The target is a thermonuclease family protein from Roseobacteraceae.

Target sequence: MIAVDGDTIDHGDDRYRLVGFDAPETFRAQCDAEKALGLRAKDRLREIIQTNGQVELEINPEMDRYGRLLATARVSGKEVGSILISEGLARPYAGGKRGSWCG

Starting binder sequence: GPERPLSPRDARLALRAARRELRRQGHADATITKAVLVAPGIADVRWRSRRGIRHIFVQRLEALQ

This is the structural model for those sequences.
């Protein structure tokens, strides 16, 4: 299970968009600040995955327009999105207009 | 990717780990519906919740005791 960025993981042949939060982009970042924070969010997601012996996915039966499966990820019963939001590495997101990460 | 059977050792250890997590979450009576190997050292343990099938990926099977 591999962190692609702070809100996206690869596992097996599938890519998962973790729902409920928005993390700053890395590859598609619009400024240096967004890229730096996005790399921190990606590294933190990787750490959460690697330091927990178990990762739970609740997989929705939907794909987005990019072919990603939508899922909620949990470790020790806590949503990963909540962890990243509490650490300032992500924002709540429910499908509306995304806020800029570039001041 | 292709699902493969878990060895008897890995099945025992993965199910035990998944049951411990389910107890911690308050789901001690959950029904485990499947357990399969999905990548080197990673088991997919599937269980039925009220919202559907959920997946617990138990990692580093080779390190469990």
């Amino acid at each position: 299970m591999i962190a692609v960025d702070g809100d996206t993981i690869d596992h097996g042949d599938d890519r998962y968009r973790l729902v409920g939060f928005d993390a700053p982009e890395t590859f598609r970042a619009q400024c240096d600040a967004e890229k730096a924070l996005g790399l921190r969010a990606k590294d933190r997601l990787r750490e959460i995955i690697q330091t927990n012996g178990q990762v739970e996915l609740e997989i929705n039966p939907e794909m987005d327009r990019y072919g990603r499966l939508l899922a909620t990820a949990r470790v020790s019963g806590k949503e990963v999105g909540s962890i990243l939001i509490s650490e300032g590495l992500a924002r709540p997101y429910a499908g509306g207009k995304r806020g800029s990460w570039c001041g | 990717g292709p699902e493969r059977p878990l060895s008897p050792r890995d099945a025992r250890l993965a199910l035990r780990a998944a049951r411990r997590e389910l107890r911690r979450q308050g789901h001690a009576d959950a029904t485990i519906t499947k357990a399969v190997l999905v990548a080197p050292g990673i088991a997919d343990v599937r269980w039925r919740s009220r919202r559907g099938i959920r997946h617990i990926f138990v990692q580093r099977l080779e390190a469990l005791q």

All structures here were generated by a model, and the effects on binding were predicted from them, not measured.

## Mutant 1: Gly1, Gln25 and Glu62

The first mutant changed the binder's Gly1 to Gln, Gln25 to Arg and Glu62 to Ala. Gly1 had made a backbone hydrogen bond to the target's Asp13, and Gln25, in the helix, had hydrogen-bonded to the target's Glu56. Glu62 sat in a loop without steady contact.

Predicted binding was weaker than for the starting design, which was kept. No reliable pose emerged, so there were no new contacts to explain the decline.

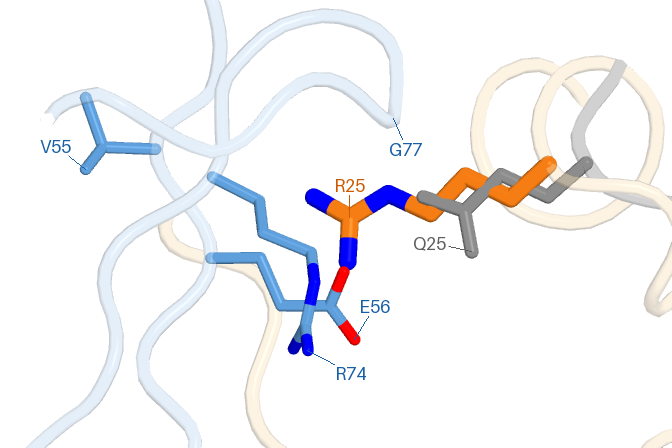
Gln25 to Arg, overlaid on the earlier pose near target Glu56 and Arg74, with the old side chain gray, the new one orange and target residues blue. Throughout, dashed lines are the polar contacts of just the one model drawn; some don't hold up in repeat predictions, and the text doesn't count them.

## Mutant 2: Gly1, Lys34 and Gln59

Gly1 to Gln returned, now with Lys34 to Arg and Gln59 to Tyr. Lys34, in the binder's first strand, had no steady partner. Gln59, in the third, had hydrogen-bonded to the backbone of the target's Ile49, Asn52 and Gly53.

Predicted affinity was far higher, making this the best design so far. The pose shifted, and Tyr59 packed against the target's Gln54 and hydrogen-bonded to it, while the binder's Asp44 gained a bond to target His11. Neither Gln1 nor Arg34 held a contact. Tyrosine offers both a flat ring and a hydroxyl, plausibly a good match for a glutamine, but the three mutations share the credit.

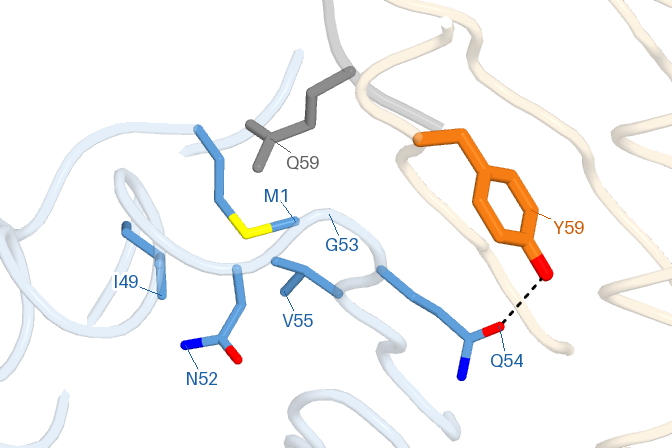
Gln59 to Tyr, with target Ile49, Asn52, Gly53 and Gln54.

## Mutant 3: Glu21

Next came Glu21 to Lys in the binder's helix. The glutamate had sat close to the target's Glu56, another negative charge.

Reversing the charge made predicted binding much weaker. Lys21 only grazed the target's Glu56 and Gly77 and formed no salt bridge. Binder Phe57 lost its packing on target Gln54, and binder Arg24 and Ile53 lost contacts too. That disturbance may have outweighed any relief from repulsion.

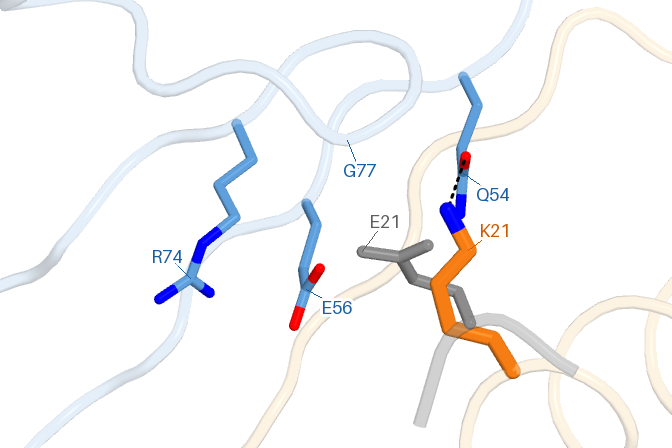
Glu21 to Lys, near target Gln54, Glu56 and Gly77.

## Mutant 4: Phe57

The binder's Phe57, in the third strand, had rested against the target's Gln54 and Glu56. The mutation was Phe57 to Lys.

Predicted affinity was far lower. Lys57 formed a salt bridge with Glu56 and a hydrogen bond to Gln54, but the binder's Tyr59 lost its own bond to Gln54. A broad ring probably covers these polar side chains better than a flexible lysine does, and may help position Gln54 for the tyrosine.

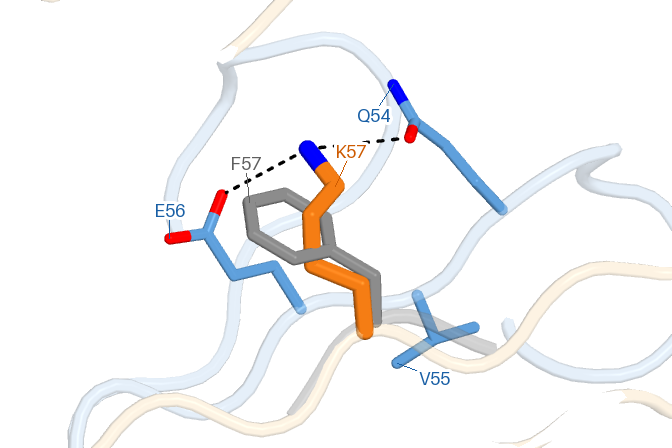
Phe57 to Lys, facing target Gln54, Val55 and Glu56.

## Mutant 5: Leu37

This mutant changed Leu37 to Gln in the binder's first strand, where the leucine had made no lasting contact with the target.

Binding was predicted to be stronger, and this became the best design so far. Gln37 also stayed clear of the target, so the effect was presumably indirect. The binder's Asp44 and Val58 now packed on target His11, and its Glu21 no longer crowded target Glu56. The Arg24 and Ile53 contacts lost in mutant 3 vanished here too, suggesting that they were dispensable.

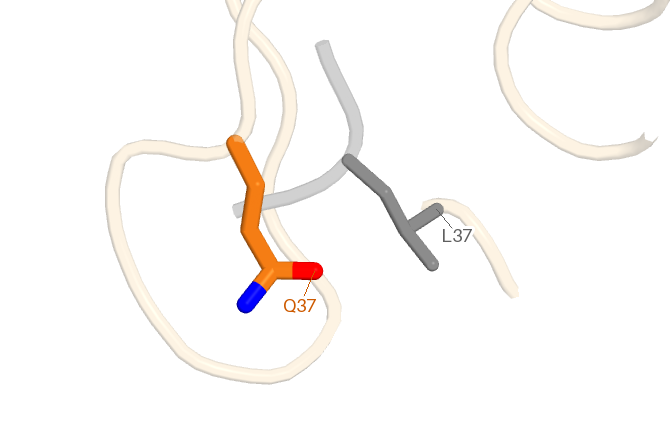
Leu37 to Gln, with no target residue near enough to show.

## Mutant 6: Phe57, Val58 and Arg60

Phe57 to Lys was combined with Val58 to Ile and Arg60 to Gln, all in the binder's third strand. Phe57 had covered the target's Gln54 and Glu56. Val58 had packed on target Met1 and His11 and paired backbones with Val55, while Arg60 had bonded to the backbone of target Gln50 and Gly53.

The result was much weaker predicted binding. The strands stayed paired, and Gln60 bonded to the target's Asn52 backbone, but Ile58 lacked the valine's packing. Lys57 again bridged to Glu56, and Tyr59 again lost its hydrogen bond. Given mutant 4, the lysine may account for much of the drop.

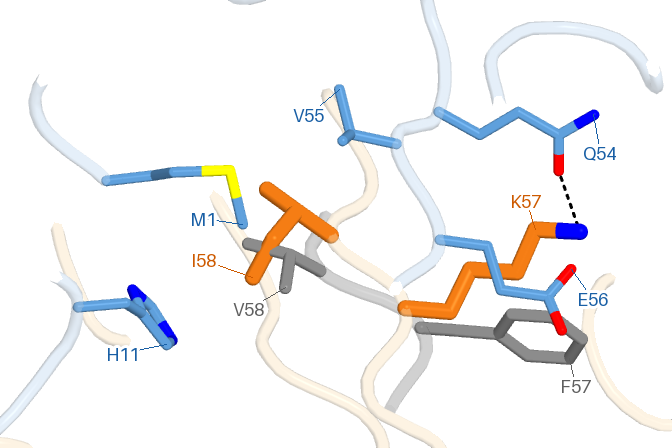
Val58 to Ile and Phe57 to Lys, with target Met1, His11, Gln54 and Glu56.

## Mutant 7: Ala63

In the binder's tail, Ala63 had just brushed the target's Gly53. This mutant changed Ala63 to Met.

Predicted affinity was essentially unchanged, so the methionine was not kept. It packed on the target's Asn52 and Gly53, and binder Arg60 gained packing on target Gln50. A flexible side chain lying on a polar loop probably buries too little to matter.

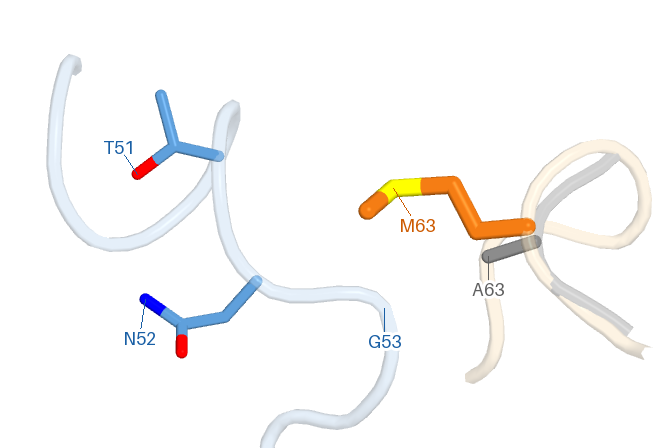
Ala63 to Met, beside target Thr51, Asn52 and Gly53.

## Mutant 8: Tyr59

Tyr59 to His altered the binder residue that had both packed on and hydrogen-bonded to the target's Gln54.

Predicted binding was far weaker, and the model found no dependable pose. Histidine is also aromatic and polar, but it is shorter and may be unable to make both interactions. This single mutation supported the idea that the tyrosine mattered in mutant 2.

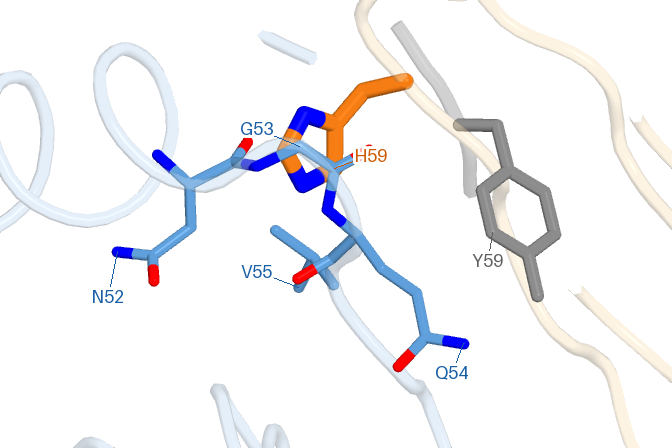
Tyr59 to His, overlaid on the earlier pose near target Gly53 and Gln54.

## Mutant 9: Arg54

The binder's Arg54, in the third strand, had paired backbones with the target's Ile59 and packed against it. The mutation was Arg54 to Lys.

This left predicted affinity about the same, and the arginine stayed. Lys54 lost the packing but kept the backbone bond, which seems to be the more important contact.

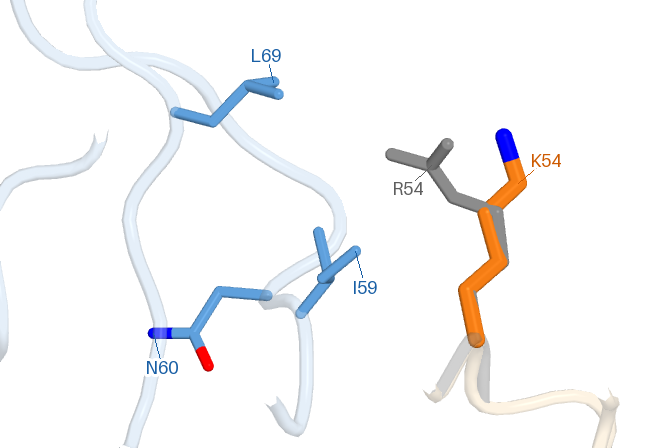
Arg54 to Lys, with target Ile59, Asn60 and Leu69.

## Mutant 10: Ile53

One position earlier, the binder's Ile53 had only skimmed the target's Glu58 and Ile59. This mutant changed Ile53 to Arg.

Predicted binding was no stronger or weaker to speak of, and the mutation was dropped. Arg53 packed on Glu58 and formed a salt bridge with it. At the edge of an interface, such a pair may only just repay the cost of displacing water.

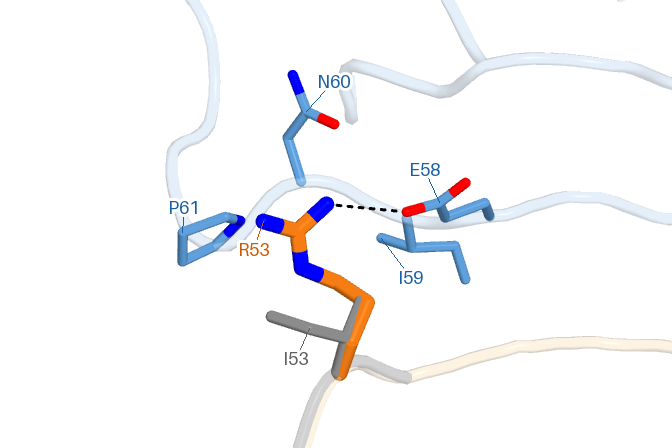
Ile53 to Arg, near target Glu58 and Ile59.

## Mutant 11: Gln25, Ser49 and Glu62

Gln25 to Arg and Glu62 to Ala were tried with Ser49 to Thr, in the binder's second strand. Of the old residues, only Gln25 had a steady partner, hydrogen-bonding to the target's Glu56.

Predicted affinity was lower. Arg25 formed salt bridges with the target's Glu56 and Glu58 but also pressed against its positively charged Arg74. Thr49 and Ala62 made no steady contact, and binder Asp44 and Val58 stopped packing on target His11. Repulsion and lost packing may have outweighed the bridges, though the arginine was never tested alone.

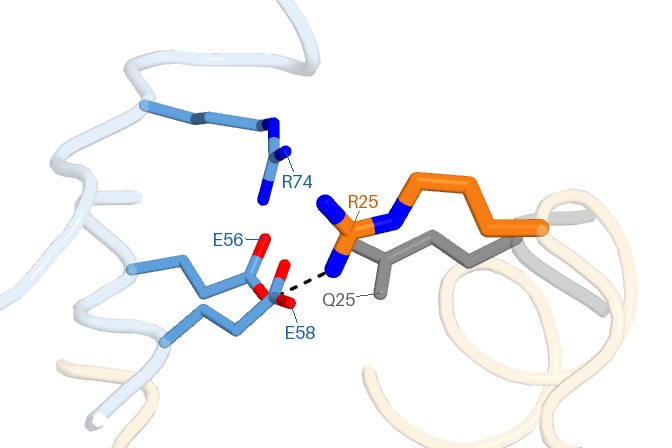
Gln25 to Arg, with the old binder overlaid on the new pose, near target Glu56, Glu58 and Arg74.

## Mutant 12: Arg24

Arg24 to Val shortened a side chain in the binder's helix that by now made only glancing contact with the target's Gly77.

Predicted binding hardly moved, and the valine was not adopted. Val24 had no steady contact, suggesting that the arginine had been contributing little.

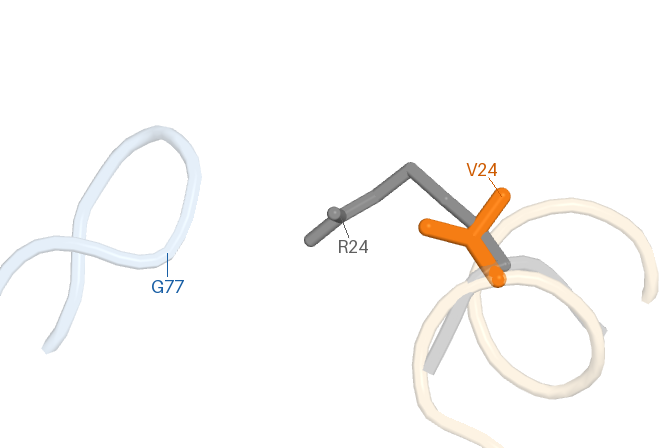
Arg24 to Val, near target Gly77.

## Mutant 13: Glu21, Arg54 and His55

This mutant changed the binder's Glu21 to Thr, Arg54 to Val and His55 to Asn. Glu21 had lightly touched the target's Gln54, and Arg54 had paired with target Ile59. His55 had hydrogen-bonded to target Glu56 and packed on Glu58.

Affinity was predicted to be much lower. Val54 and Asn55 kept their predecessors' contacts, and Thr21 remained marginal. However, the binder's Tyr59 lost its bond to Gln54, and Asp44 its packing on target His11. These losses may explain the drop, but which mutation caused them is unclear.

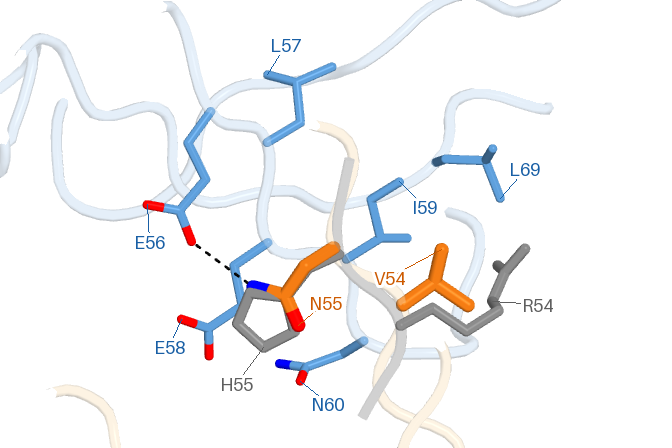
Arg54 to Val and His55 to Asn, along target Glu56, Leu57, Glu58 and Ile59.

## Mutant 14: Asp44, Ile56 and Tyr59

The mutations were Asp44 to Thr, Ile56 to Trp and Tyr59 to His. Asp44, in the binder's second strand, had bonded to and packed on the target's His11. Ile56 had paired backbones with target Leu57 and packed on Ile59, while Tyr59 had held target Gln54.

Far weaker binding was predicted, with no trustworthy pose. His59 alone had done the same in mutant 8, so little could be learned about the threonine or the bulky tryptophan.

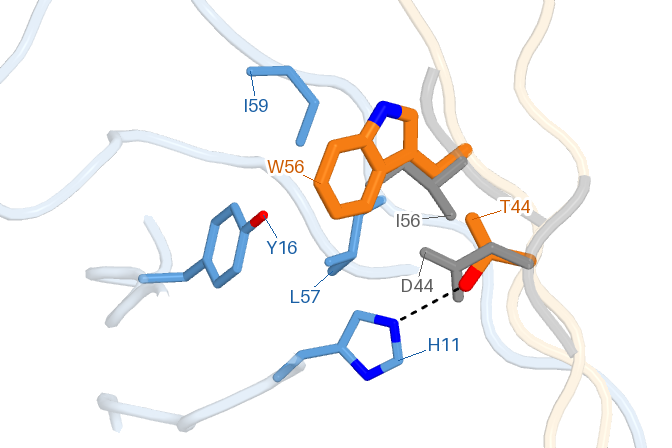
Ile56 to Trp and Asp44 to Thr, with target His11, Tyr16, Leu57 and Ile59.

## Mutant 15: Arg60

Arg60 to His changed the end of the binder's third strand, where the arginine had bonded to the backbone of the target's Gln50 and Gly53.

Predicted affinity held roughly level, so Arg60 remained. His60 kept the pairing with Gly53, packed on Gln50 and bonded to the target's Asn52 backbone, apparently an even trade.

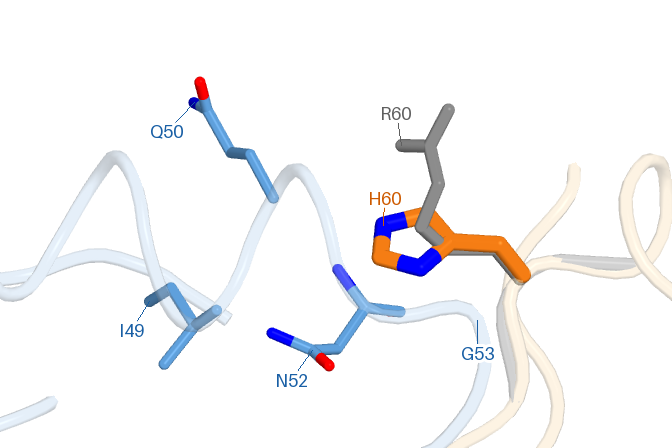
Arg60 to His, beside target Gln50, Asn52 and Gly53.

## Mutant 16: Glu21, Asp44 and Phe57

Here the binder's mutations were Glu21 to Gln, Asp44 to Arg and Phe57 to Asn. On the target, Glu21 had grazed Gln54, Asp44 had held His11, and Phe57 had covered Gln54 and Glu56.

Predicted binding was much weaker. Gln21 bonded to Gln54 and Arg44 kept hold of His11, but Asn57 packed only on Glu56. The binder's Tyr59 lost its hydrogen bond, and Val58 came off His11. Removing the Phe57 ring was a likely contributor, as in mutants 4 and 6, although the other mutations may have played a part.

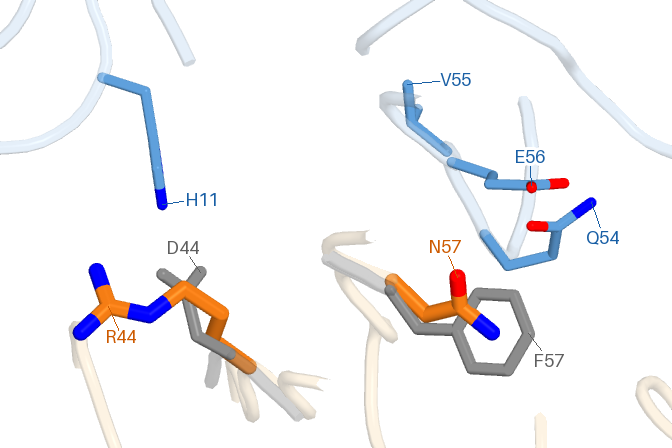
Phe57 to Asn and Asp44 to Arg, with target His11, Gln54 and Glu56.

## Mutant 17: Asp44

Asp44 to Glu lengthened the binder side chain that had packed on and hydrogen-bonded to the target's His11.

Predicted affinity was lower. Glu44 kept the bond but lost the packing, and new contact between binder Ile56 and target Leu57 did not compensate. The shorter aspartate probably fits more snugly against the histidine.

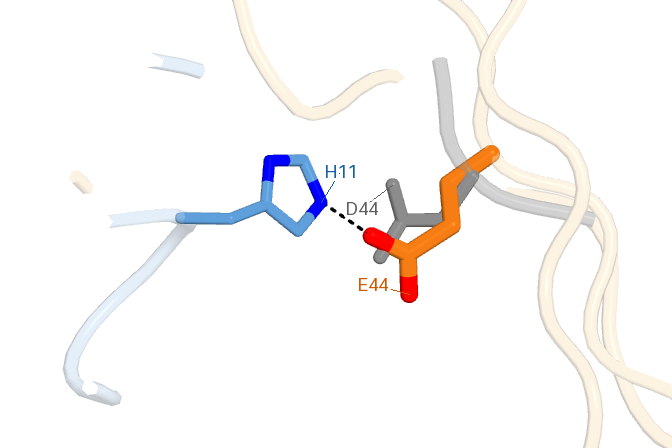
Asp44 to Glu, next to target His11.

## The overall best design

Mutant 5 finished as the best design, carrying Gly1 to Gln, Lys34 to Arg, Leu37 to Gln and Gln59 to Tyr. Its interface was modelled with confidence, and its predicted affinity was far higher than that of the starting design.

Final binder sequence: QPERPLSPRDARLALRAARRELRRQGHADATITRAVQVAPGIADVRWRSRRGIRHIFVYRLEALQ

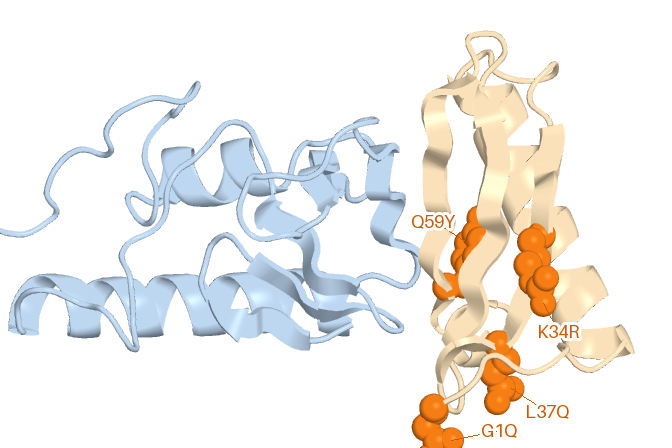
The final complex, with the target pale blue, the binder pale orange and the mutated side chains as orange spheres.

## What this target wants

The predictions favor a binder strand that runs alongside the target's, with binder positions 54, 56, 58 and 60 pairing backbones with target Ile59, Leu57, Val55 and Gly53. Side chains at the ends had some freedom: lysine was tolerated at 54 and histidine at 60.

The clearest preference is for aromatic rings over the target's Gln54 and Glu56. Binder Phe57 covers both, and Tyr59 packs on Gln54 and hydrogen-bonds to it. Every mutant that lost that bond had much weaker predicted binding. Around this core, the favored design has binder Gln25 and His55 hydrogen-bonding to target Glu56, hydrophobic Ile56 on target Ile59, and compact Asp44 and Val58 against target His11. Away from the interface, glutamine was preferred to leucine at binder position 37.

The predictions argue against lysine at binder positions 21 and 57, histidine at 59 and glutamate at 44, and less certainly against arginine at 25, near the target's Arg74. New salt bridges and extra contacts at the edges brought no predicted gain over keeping the packing around the target's Gln54 and His11 intact.